Our target was a CpXC domain-containing protein from Agathobacter.

Target sequence: MIKIEKSICHCGKCGKEFEVKWDVDYVSSYERSMGEEYEYEGEDTFYCPNCDNEIQGKLSIYEYPVGCFNYEQITDVEDSFATKQSYFKEPRVAFFDL

Starting minibinder sequence: GNENKKYLLMILEKDENHEITPLDVKLVTKKEADKIAKEYSKDYDVTVNLNYSKEEAKKNAKTFGVDIDEDEDYVTYFIILRKKQ

Co-folded model of the target and the binder:
């Protein structure tokens, strides 16, 4: 089970920082030397609470070996004003965190 | 808890390209795992994660050839190492 802490979105239009929640789903796996590596992805659009900018991105999360968070990346970041200045701060990700 | 309870210790080194090298996989007590993690912290940035999935512990034990009691439920003690910069 994946636990994703809320991350921060920076709006490239107005500079507002606000919390966003990612949801991801299993998308693929690949056999490696220590067994399967699992990939999880979520794409979403977030709405700046201070202006009318709409900011989208894709979160990818990799589990390898089984039960171990490996890394995440956020790609395909765009916004409705094409500022190229919107970004996300990476969330903390844990597997079976207790 | 029981100080004699065994954990599946997995010591993994991760580089800047997210490549993982297994350094050791074995059964230890939590006290032994904690001591090992402390020893590595002298030369590495150390992250410790506990994983309570017994199914995943059994899968990892099989992958690494660790003899386990199939009727025992194991917690996985991950030690993740990154070289200090």
């Amino acid at each position: 089970m994946i636990k994703i802490e809320k991350s921060i979105c920076h709006c490239g239009k107005c500079g507002k920082e606000f919390e966003v929640k990612w949801d991801v789903d299993y998308v693929s796996s690949y056999e490696r030397s220590m067994g399967e590596e699992y990939e999880y992805e979520g794409e979403d659009t977030f709405y700046c609470p201070n202006c009318d900018n709409e900011i989208q991105g894709k979160l990818s999360i990799y589990e390898y070996p089984v039960g171990c968070f490996n890394y995440e990346q956020i790609t395909d970041v765009e916004d409705s004003f094409a500022t190229k200045q919107s970004y996300f701060k990476e969330p903390r990700v844990a597997f079976f965190d207790l | 808890g029981n100080e004699n309870k065994k954990y599946l210790l997995m010591i993994l080194e991760k580089d800047e390209n997210h490549e993982i090298t297994p350094l050791d996989v074995k059964l230890v007590t939590k006290k032994e795992a904690d001591k090992i993690a402390k020893e590595y912290s002298k030369d590495y940035d150390v992250t410790v994660n506990l994983n309570y999935s017994k199914e995943e512990a059994k899968k990892n034990a099989k992958t690494f050839g660790v003899d386990i009691d199939e009727d025992e439920d194991y917690v996985t003690y991950f030690i993740i190492l990154r070289k200090k910069q």

Every structure and binding outcome here was predicted by computation, not measured.

## Trial 1: K14S

We began with K14S, a predicted loss against the starting design. In the binder's first strand, K14 had rested against target N70 and hydrogen-bonded to both its side chain and its backbone. With serine there, the binder could not be placed reliably on the target. Serine can form hydrogen bonds too, but it was probably too short to reach. The starting design remained the template, our name for the best design so far.

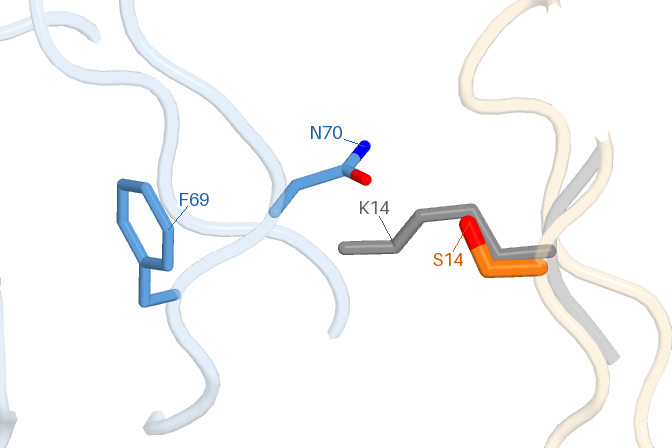
K14S is shown near target F69 and N70, with the old side chain gray, the new one orange and target residues blue. Each close-up shows one of several predicted models, with close polar atoms joined by dashes; the text goes by what most predictions agree on, which may be fewer bonds.

## Trial 2: H18V+N51L+Y52V+T63F

H18V+N51L+Y52V+T63F was computed to be strongly unfavorable. In the template, H18 in strand 2 made a backbone hydrogen bond to target N70 and lay against target Y71, while N51 in strand 3 bonded to the backbone of target G67. The binder's loop residue Y52 grazed target F96, and its T63, in helix 2, met target M34. The variant had no dependable bound structure. Giving up polar groups may have hurt, but we could not single out a substitution.

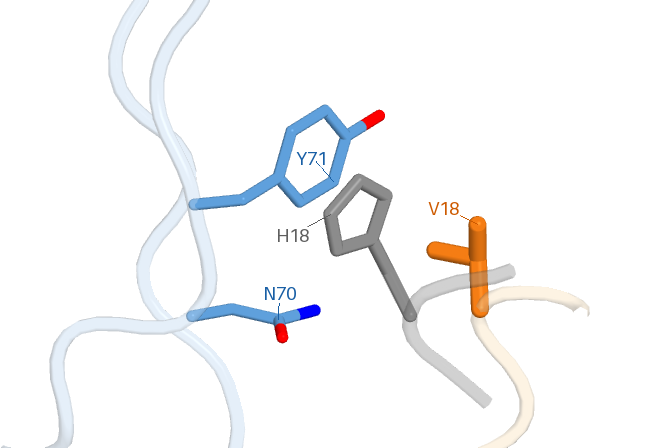
H18V is shown near target N70 and Y71, with the variant laid onto the earlier design's pose.

## Trial 3: K14N+N60M

K14N+N60M made a poorer predicted binder. It replaced two hydrogen-bonding binder residues: K14, the partner of target N70, and N60 in helix 2, the partner of target V66's backbone. The new complex was too uncertain to inspect. Like serine, asparagine may have lacked lysine's reach, although methionine's lack of a side-chain hydrogen-bond donor could also have been responsible.

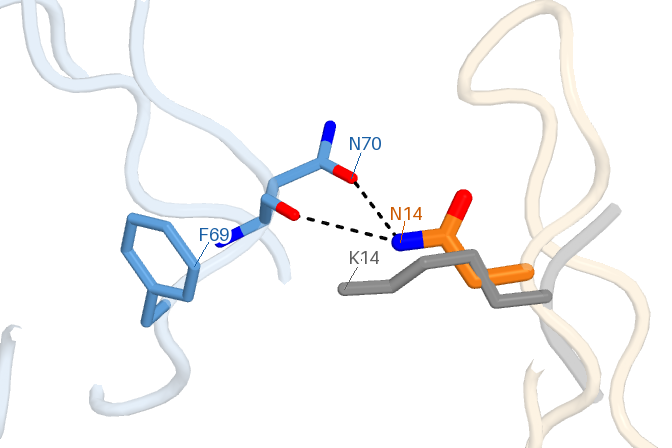
K14N is shown beside target F69 and N70.

## Trial 4: H18D+E56Y

H18D+E56Y brought a predicted loss. Binder H18 had engaged target N70 and Y71, and binder E56, in helix 2, had leaned on target V66 close to the negative charge of target E63. No trustworthy arrangement emerged for the variant. Aspartate may have been a poor stand-in for the histidine ring, or tyrosine too bulky for position 56, and this pair could not tell us which.

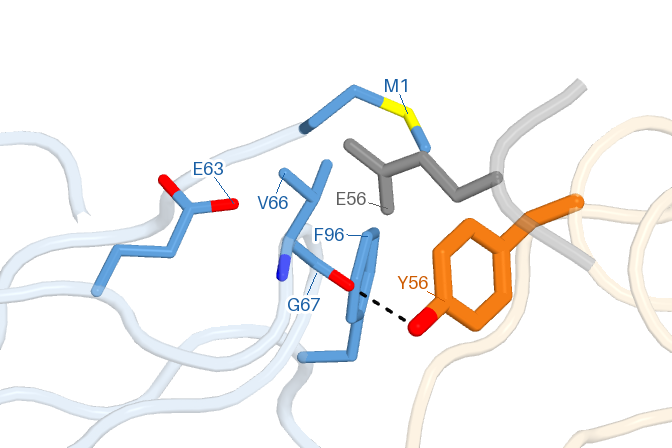
E56Y is shown with target M1, E63, V66, G67 and F96.

## Trial 5: I20M

I20M was computed to be about neutral. In binder strand 2, isoleucine had sat against target M34 and Y64, whereas methionine met target N70. Elsewhere, binder L12, F78 and I80 picked up packing against target M34, P65 and C68, respectively. The flexible side chain seemed to redistribute the packing without a net benefit, and the template kept its isoleucine.

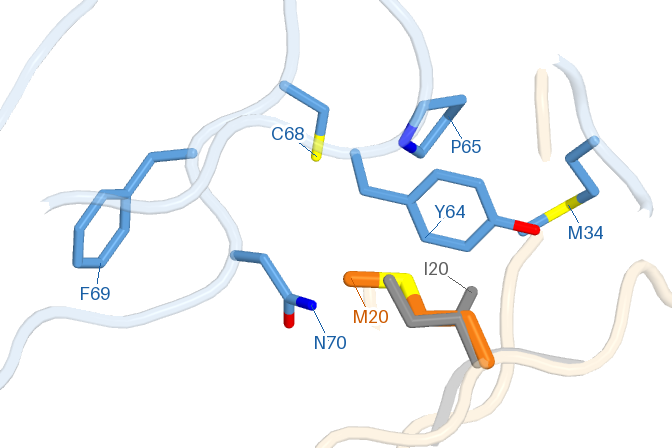
I20M is shown among target M34, Y64, P65, C68, F69 and N70.

## Trial 6: E56V

E56V gave a predicted gain. Remember that this helix 2 glutamate had touched target V66 while sitting near target E63, an acid beside an acid. Valine kept the V66 contact and added one with target G67. The likely explanation was less repulsion together with a compact nonpolar fit. Tyrosine had also removed the charge in trial 4, but it was much larger and came with H18D. E56V was carried into the template.

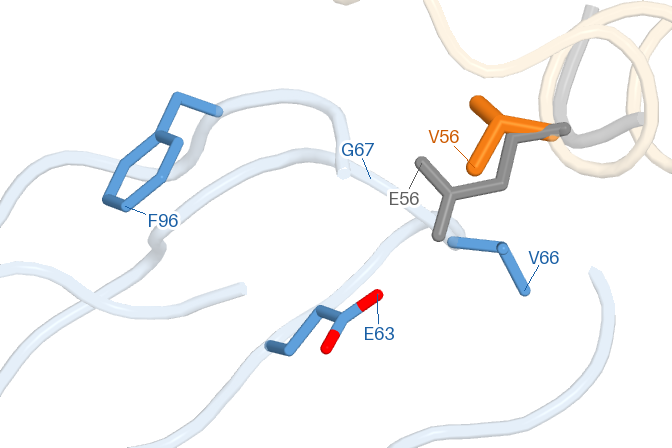
E56V is shown near target E63, V66, G67 and F96.

## Trial 7: N49Q+N60H

With N49Q+N60H, we had a better predicted binder. In binder strand 3, N49 had made no lasting contact. Glutamine, one carbon longer, reached target F69, lying against it and hydrogen-bonding to its backbone. In helix 2, histidine preserved asparagine's bond to the backbone of target V66 and added packing against target P65 and V66.

Binder L12, N51 and K59 also gained packing with target M34, G67 and V66, respectively, while binder T63 let go of M34. Both substitutions plausibly helped by offering more surface while remaining able to hydrogen-bond, though neither was tested alone. Both entered the template.

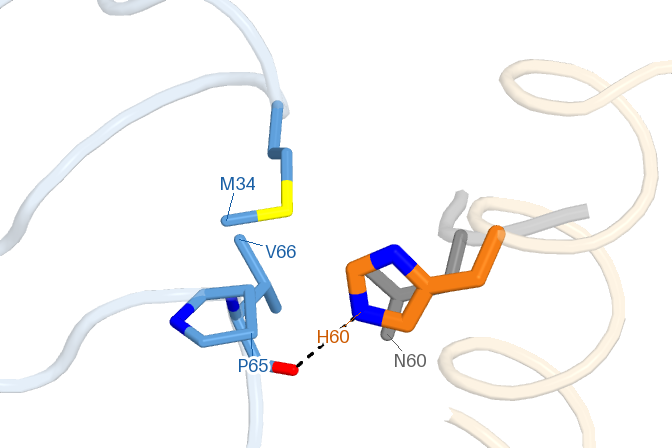
N60H is shown with target M34, P65 and V66.

## Trial 8: M10V+I20D+Y52K+F64Y

M10V+I20D+Y52K+F64Y was computed to be unfavorable. Binder position 10, in strand 1, traded a glancing contact with target P65 for one with M34. Aspartate at 20 still met target M34 and Y64 and added a backbone bond to target S33. Lysine at 52 reached target L98, and the binder's new Y64 stayed against target M34, as phenylalanine had.

Binder H18 and E19 gained contacts with target R32, but binder K14 lost its bond to target N70's backbone, and binder H60 its packing against target V66. Those losses, or a charge placed among nonpolar neighbors, may have outweighed the additions.

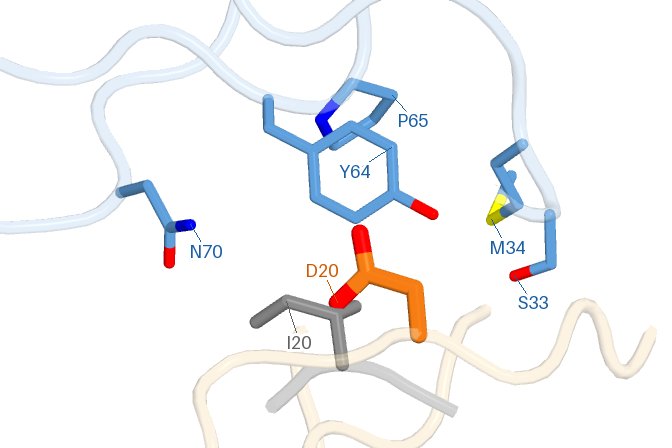
I20D is shown among target S33, M34, Y64, P65 and N70.

## Trial 9: H60A+F78M

H60A+F78M produced a large predicted loss. In the template, H60 covered target P65 and V66 and bonded to V66's backbone, while F78, in binder strand 4, covered target P65, G67 and C68. Without these rings, no convincing complex was predicted. This stretch of the target probably needed broad side chains against it, although we could not divide the cost between the two positions.

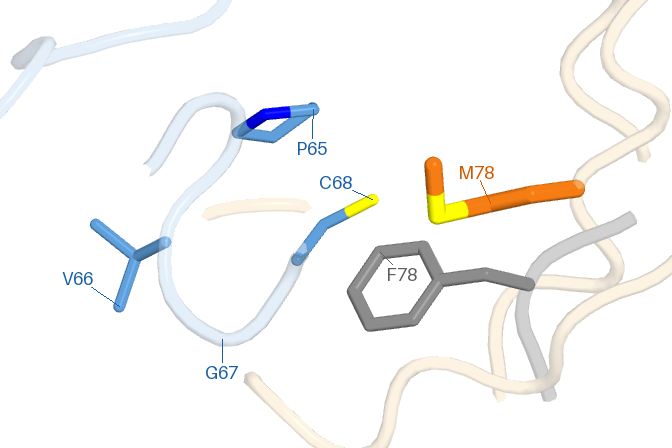
F78M is shown beside target P65, V66, G67 and C68.

## Trial 10: N2L+I20M+F64Y+D67E

N2L+I20M+F64Y+D67E yielded a predicted gain. Binder loop positions 2 and 67 had no persistent target contact before or after, and binder position 64 stayed against target M34. The visible change centered on strand 2. Where I20 had met target M34 and Y64, M20 lay against target Y64 and P65 and made a backbone bond to target S33. Binder N17 and H18 gained backbone bonds to target R32, and binder E19 settled against that arginine, although binder H60 lost its packing with target P65.

A better-seated strand was a reasonable explanation. But I20M alone had been neutral in an earlier template, so we could not give methionine the credit. All four substitutions were carried forward.

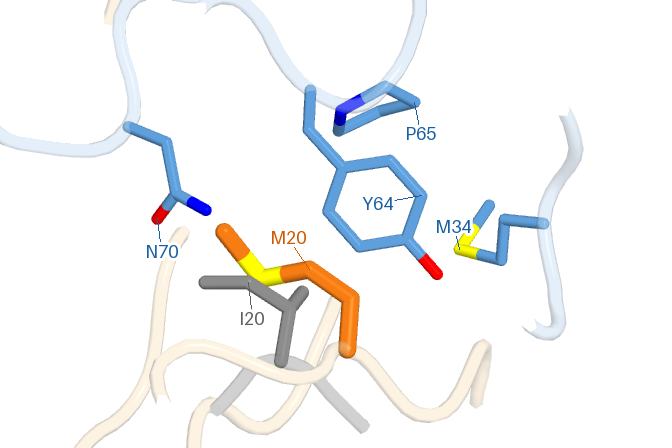
I20M is shown with target M34, Y64, P65 and N70.

## Trial 11: K14M+H18R+N51I+S53R

K14M+H18R+N51I+S53R made a much poorer predicted binder. Methionine at 14 only brushed target N70, giving up lysine's hydrogen bonds. Isoleucine at 51 still touched target G67 but lost asparagine's bonds to the backbones of target G67 and F95. Arginine at 18 engaged target N70 and Y71, without the backbone bond to target R32.

There were additions, too. In a binder loop, S53 had touched target D97, and R53 added target F96 and a salt bridge to target E63. Binder M20 also picked up target M34. Apparently these could not make up for the lost hydrogen bonds, though no single substitution was isolated.

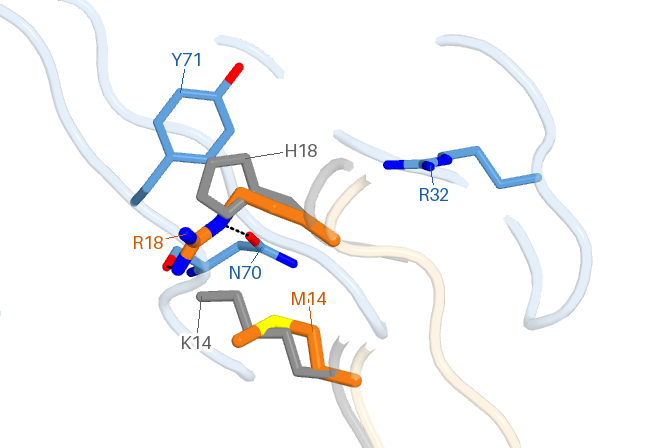
H18R and K14M are shown near target R32, N70 and Y71.

## Trial 12: H18V

On its own, H18V caused a large predicted loss. Valine still touched target Y71, but the backbone bonds from position 18 to target R32 and N70 disappeared. The damage spread to its neighbors: binder N17 lost its backbone bond to R32, and binder E19 lost its packing against R32 and its bond to target S33's backbone.

How could a side chain remove backbone bonds? Valine branches close to the main chain, and it may have shifted a segment that histidine had held in position.

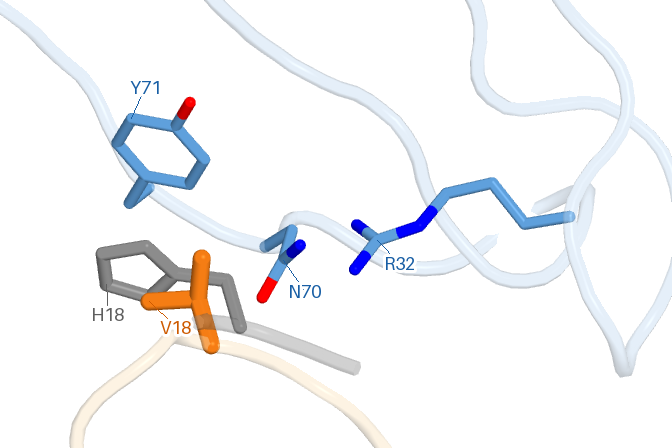
H18V is shown beside target R32, N70 and Y71.

## Trial 13: D45E

D45E left predicted binding essentially unchanged. Neither acid made steady contact with the target from this spot in binder strand 3, so a longer side chain with the same charge presumably had little to act on. The template kept D45.

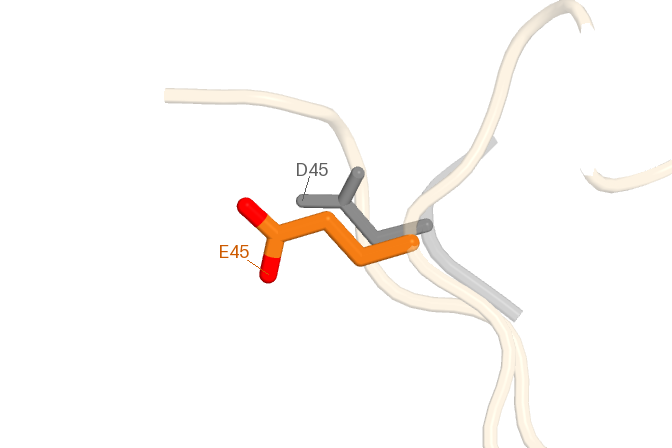
D45E is shown, with no target residue close enough to draw.

## Trial 14: K84R

For K84R, there was no clear predicted gain or loss. This loop position near the binder's C terminus stayed out of the interface with either residue, and the positive charge was preserved. The substitution was not carried forward.

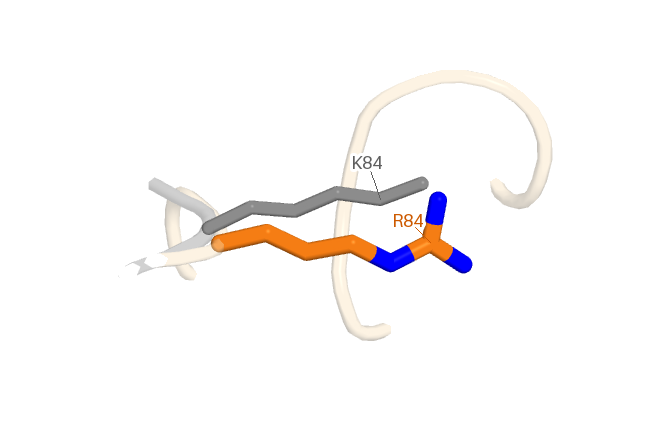
K84R is shown alone, since no target residue lay near enough to include.

## Trial 15: E19V

E19V was computed to be unfavorable. Consider how much this strand 2 glutamate had been doing: it formed a salt bridge with target R32, lay against target R32 and Y64, and hydrogen-bonded to target Y64 and to both the side chain and backbone of target S33. Valine merely grazed R32. Binder N17 also lost its bond to R32, and binder M20 its contact with target P65. A short nonpolar side chain evidently could not replace the carboxylate in this polar cluster.

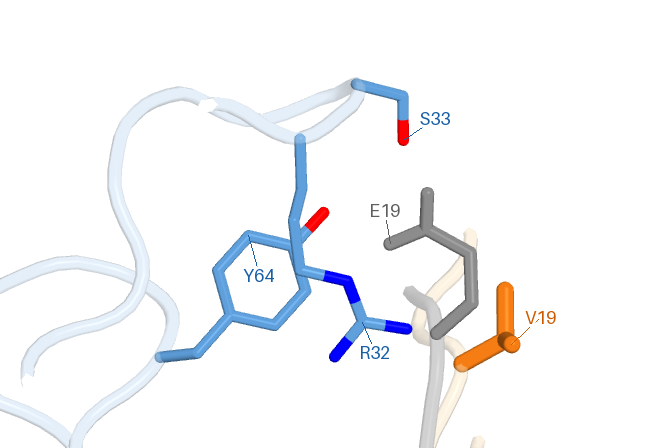
E19V is shown with target R32, S33 and Y64.

## Trial 16: M20V+N51L+V56A+H60E

M20V+N51L+V56A+H60E gave us a far poorer predicted binder. All four binder positions had been at the interface: M20 against target Y64 and P65, N51 bonded to target G67 and F95, V56 against target V66 and G67, and H60 bonded to V66. The variant's placement was too uncertain to give new contacts. Smaller side chains at 20 and 56, the missing amide at 51 and an acid beside nonpolar V66 were all possible causes.

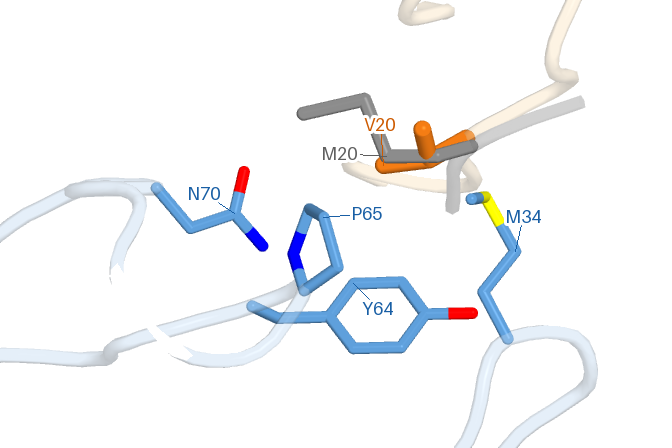
M20V is shown among target M34, Y64, P65 and N70.

## Trial 17: E19Y

E19Y led to a predicted loss. Tyrosine rested against target R32 but reproduced neither glutamate's salt bridge nor its hydrogen bonds. Binder N17 lost its bond to R32, and binder M20 exchanged target Y64 for target M34, while the binder's own Y64 lost contact with M34. Together with E19V, this suggested that position 19 needed glutamate's charge and hydrogen bonding more than packing surface.

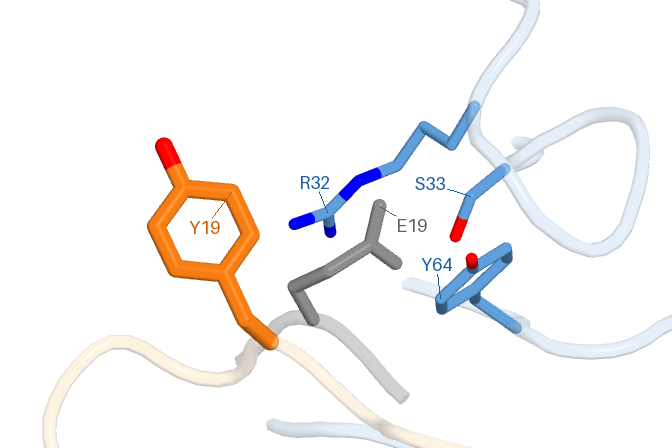
E19Y is shown near target R32, S33 and Y64.

## Trial 18: K26R

K26R was roughly neutral for predicted binding. Although it lay in binder strand 2, position 26 engaged the target with neither lysine nor arginine. Binder F78 lost its contact with target P65, a change with no obvious local explanation and no evident cost. The template stayed as it was.

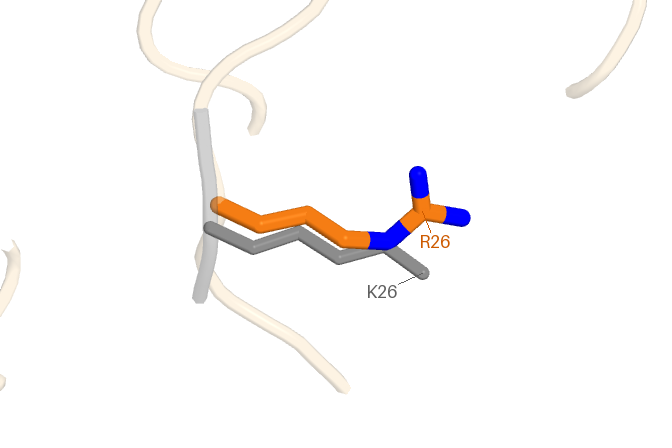
K26R is shown, with no target residue within drawing distance.

## Trial 19: E19K+M20A+K59E+I80A

E19K+M20A+K59E+I80A was computed to be highly unfavorable. Lysine at 19 still touched target R32, but put a like charge where the salt bridge and hydrogen bonds had been. Alanine at 20 kept the backbone bond to target S33 and contact with target Y64, yet no longer reached target P65. In helix 2, K59E gave up target V66, and in strand 4, I80A gave up a faint contact with target C68. Binder K14 also lost its bond to target N70's backbone. The charge reversal at 19 probably contributed, but its share was not isolated.

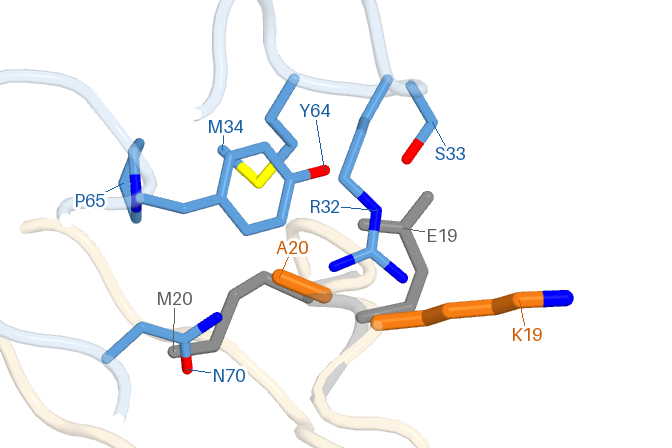
M20A and E19K are shown with target R32, S33, M34, Y64, P65 and N70.

## The design and its lessons

The best design overall was the template from trial 10. It carried N2L+I20M+N49Q+E56V+N60H+F64Y+D67E and was a far better predicted binder than the start, with a confidently modelled interface.

Final sequence: GLENKKYLLMILEKDENHEMTPLDVKLVTKKEADKIAKEYSKDYDVTVQLNYSKEVAKKHAKTYGVEIDEDEDYVTYFIILRKKQ

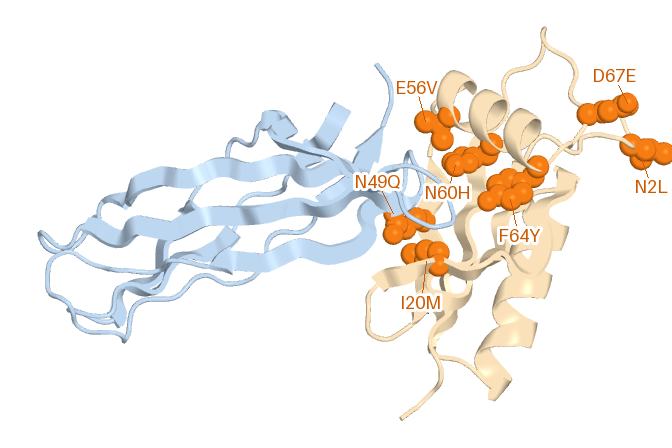
The whole final complex is shown with the target pale blue, the binder pale orange and the side chains that differ from the start as orange spheres.

So what did this target want? First, the predictions favored a precise polar network along binder strands 1 and 2: a long hydrogen-bond donor, lysine, at 14 for target N70; histidine at 18 against target Y71, with its backbone bonded to target R32 and N70; and glutamate at 19 for target R32, S33 and Y64. Single substitutions supported each of those choices.

Second, they favored close coverage of the target from Y64 to F69. The clearest case was a compact, uncharged valine at binder position 56. With less certainty, because the support came from combined substitutions, they favored methionine at 20, a hydrogen-bonding histidine at 60, phenylalanine at 78, and amides that could reach the target's backbone, glutamine at 49 and asparagine at 51. The binder's L12, P22 and Y64 supplied nonpolar surface for target M34.

Conservative swaps away from the interface made little predicted difference. The things to avoid, according to the predictions, were an acid beside target E63, a short side chain at 14, valine at 18, losing the carboxylate at 19, and giving up established hydrogen bonds for extra contacts elsewhere.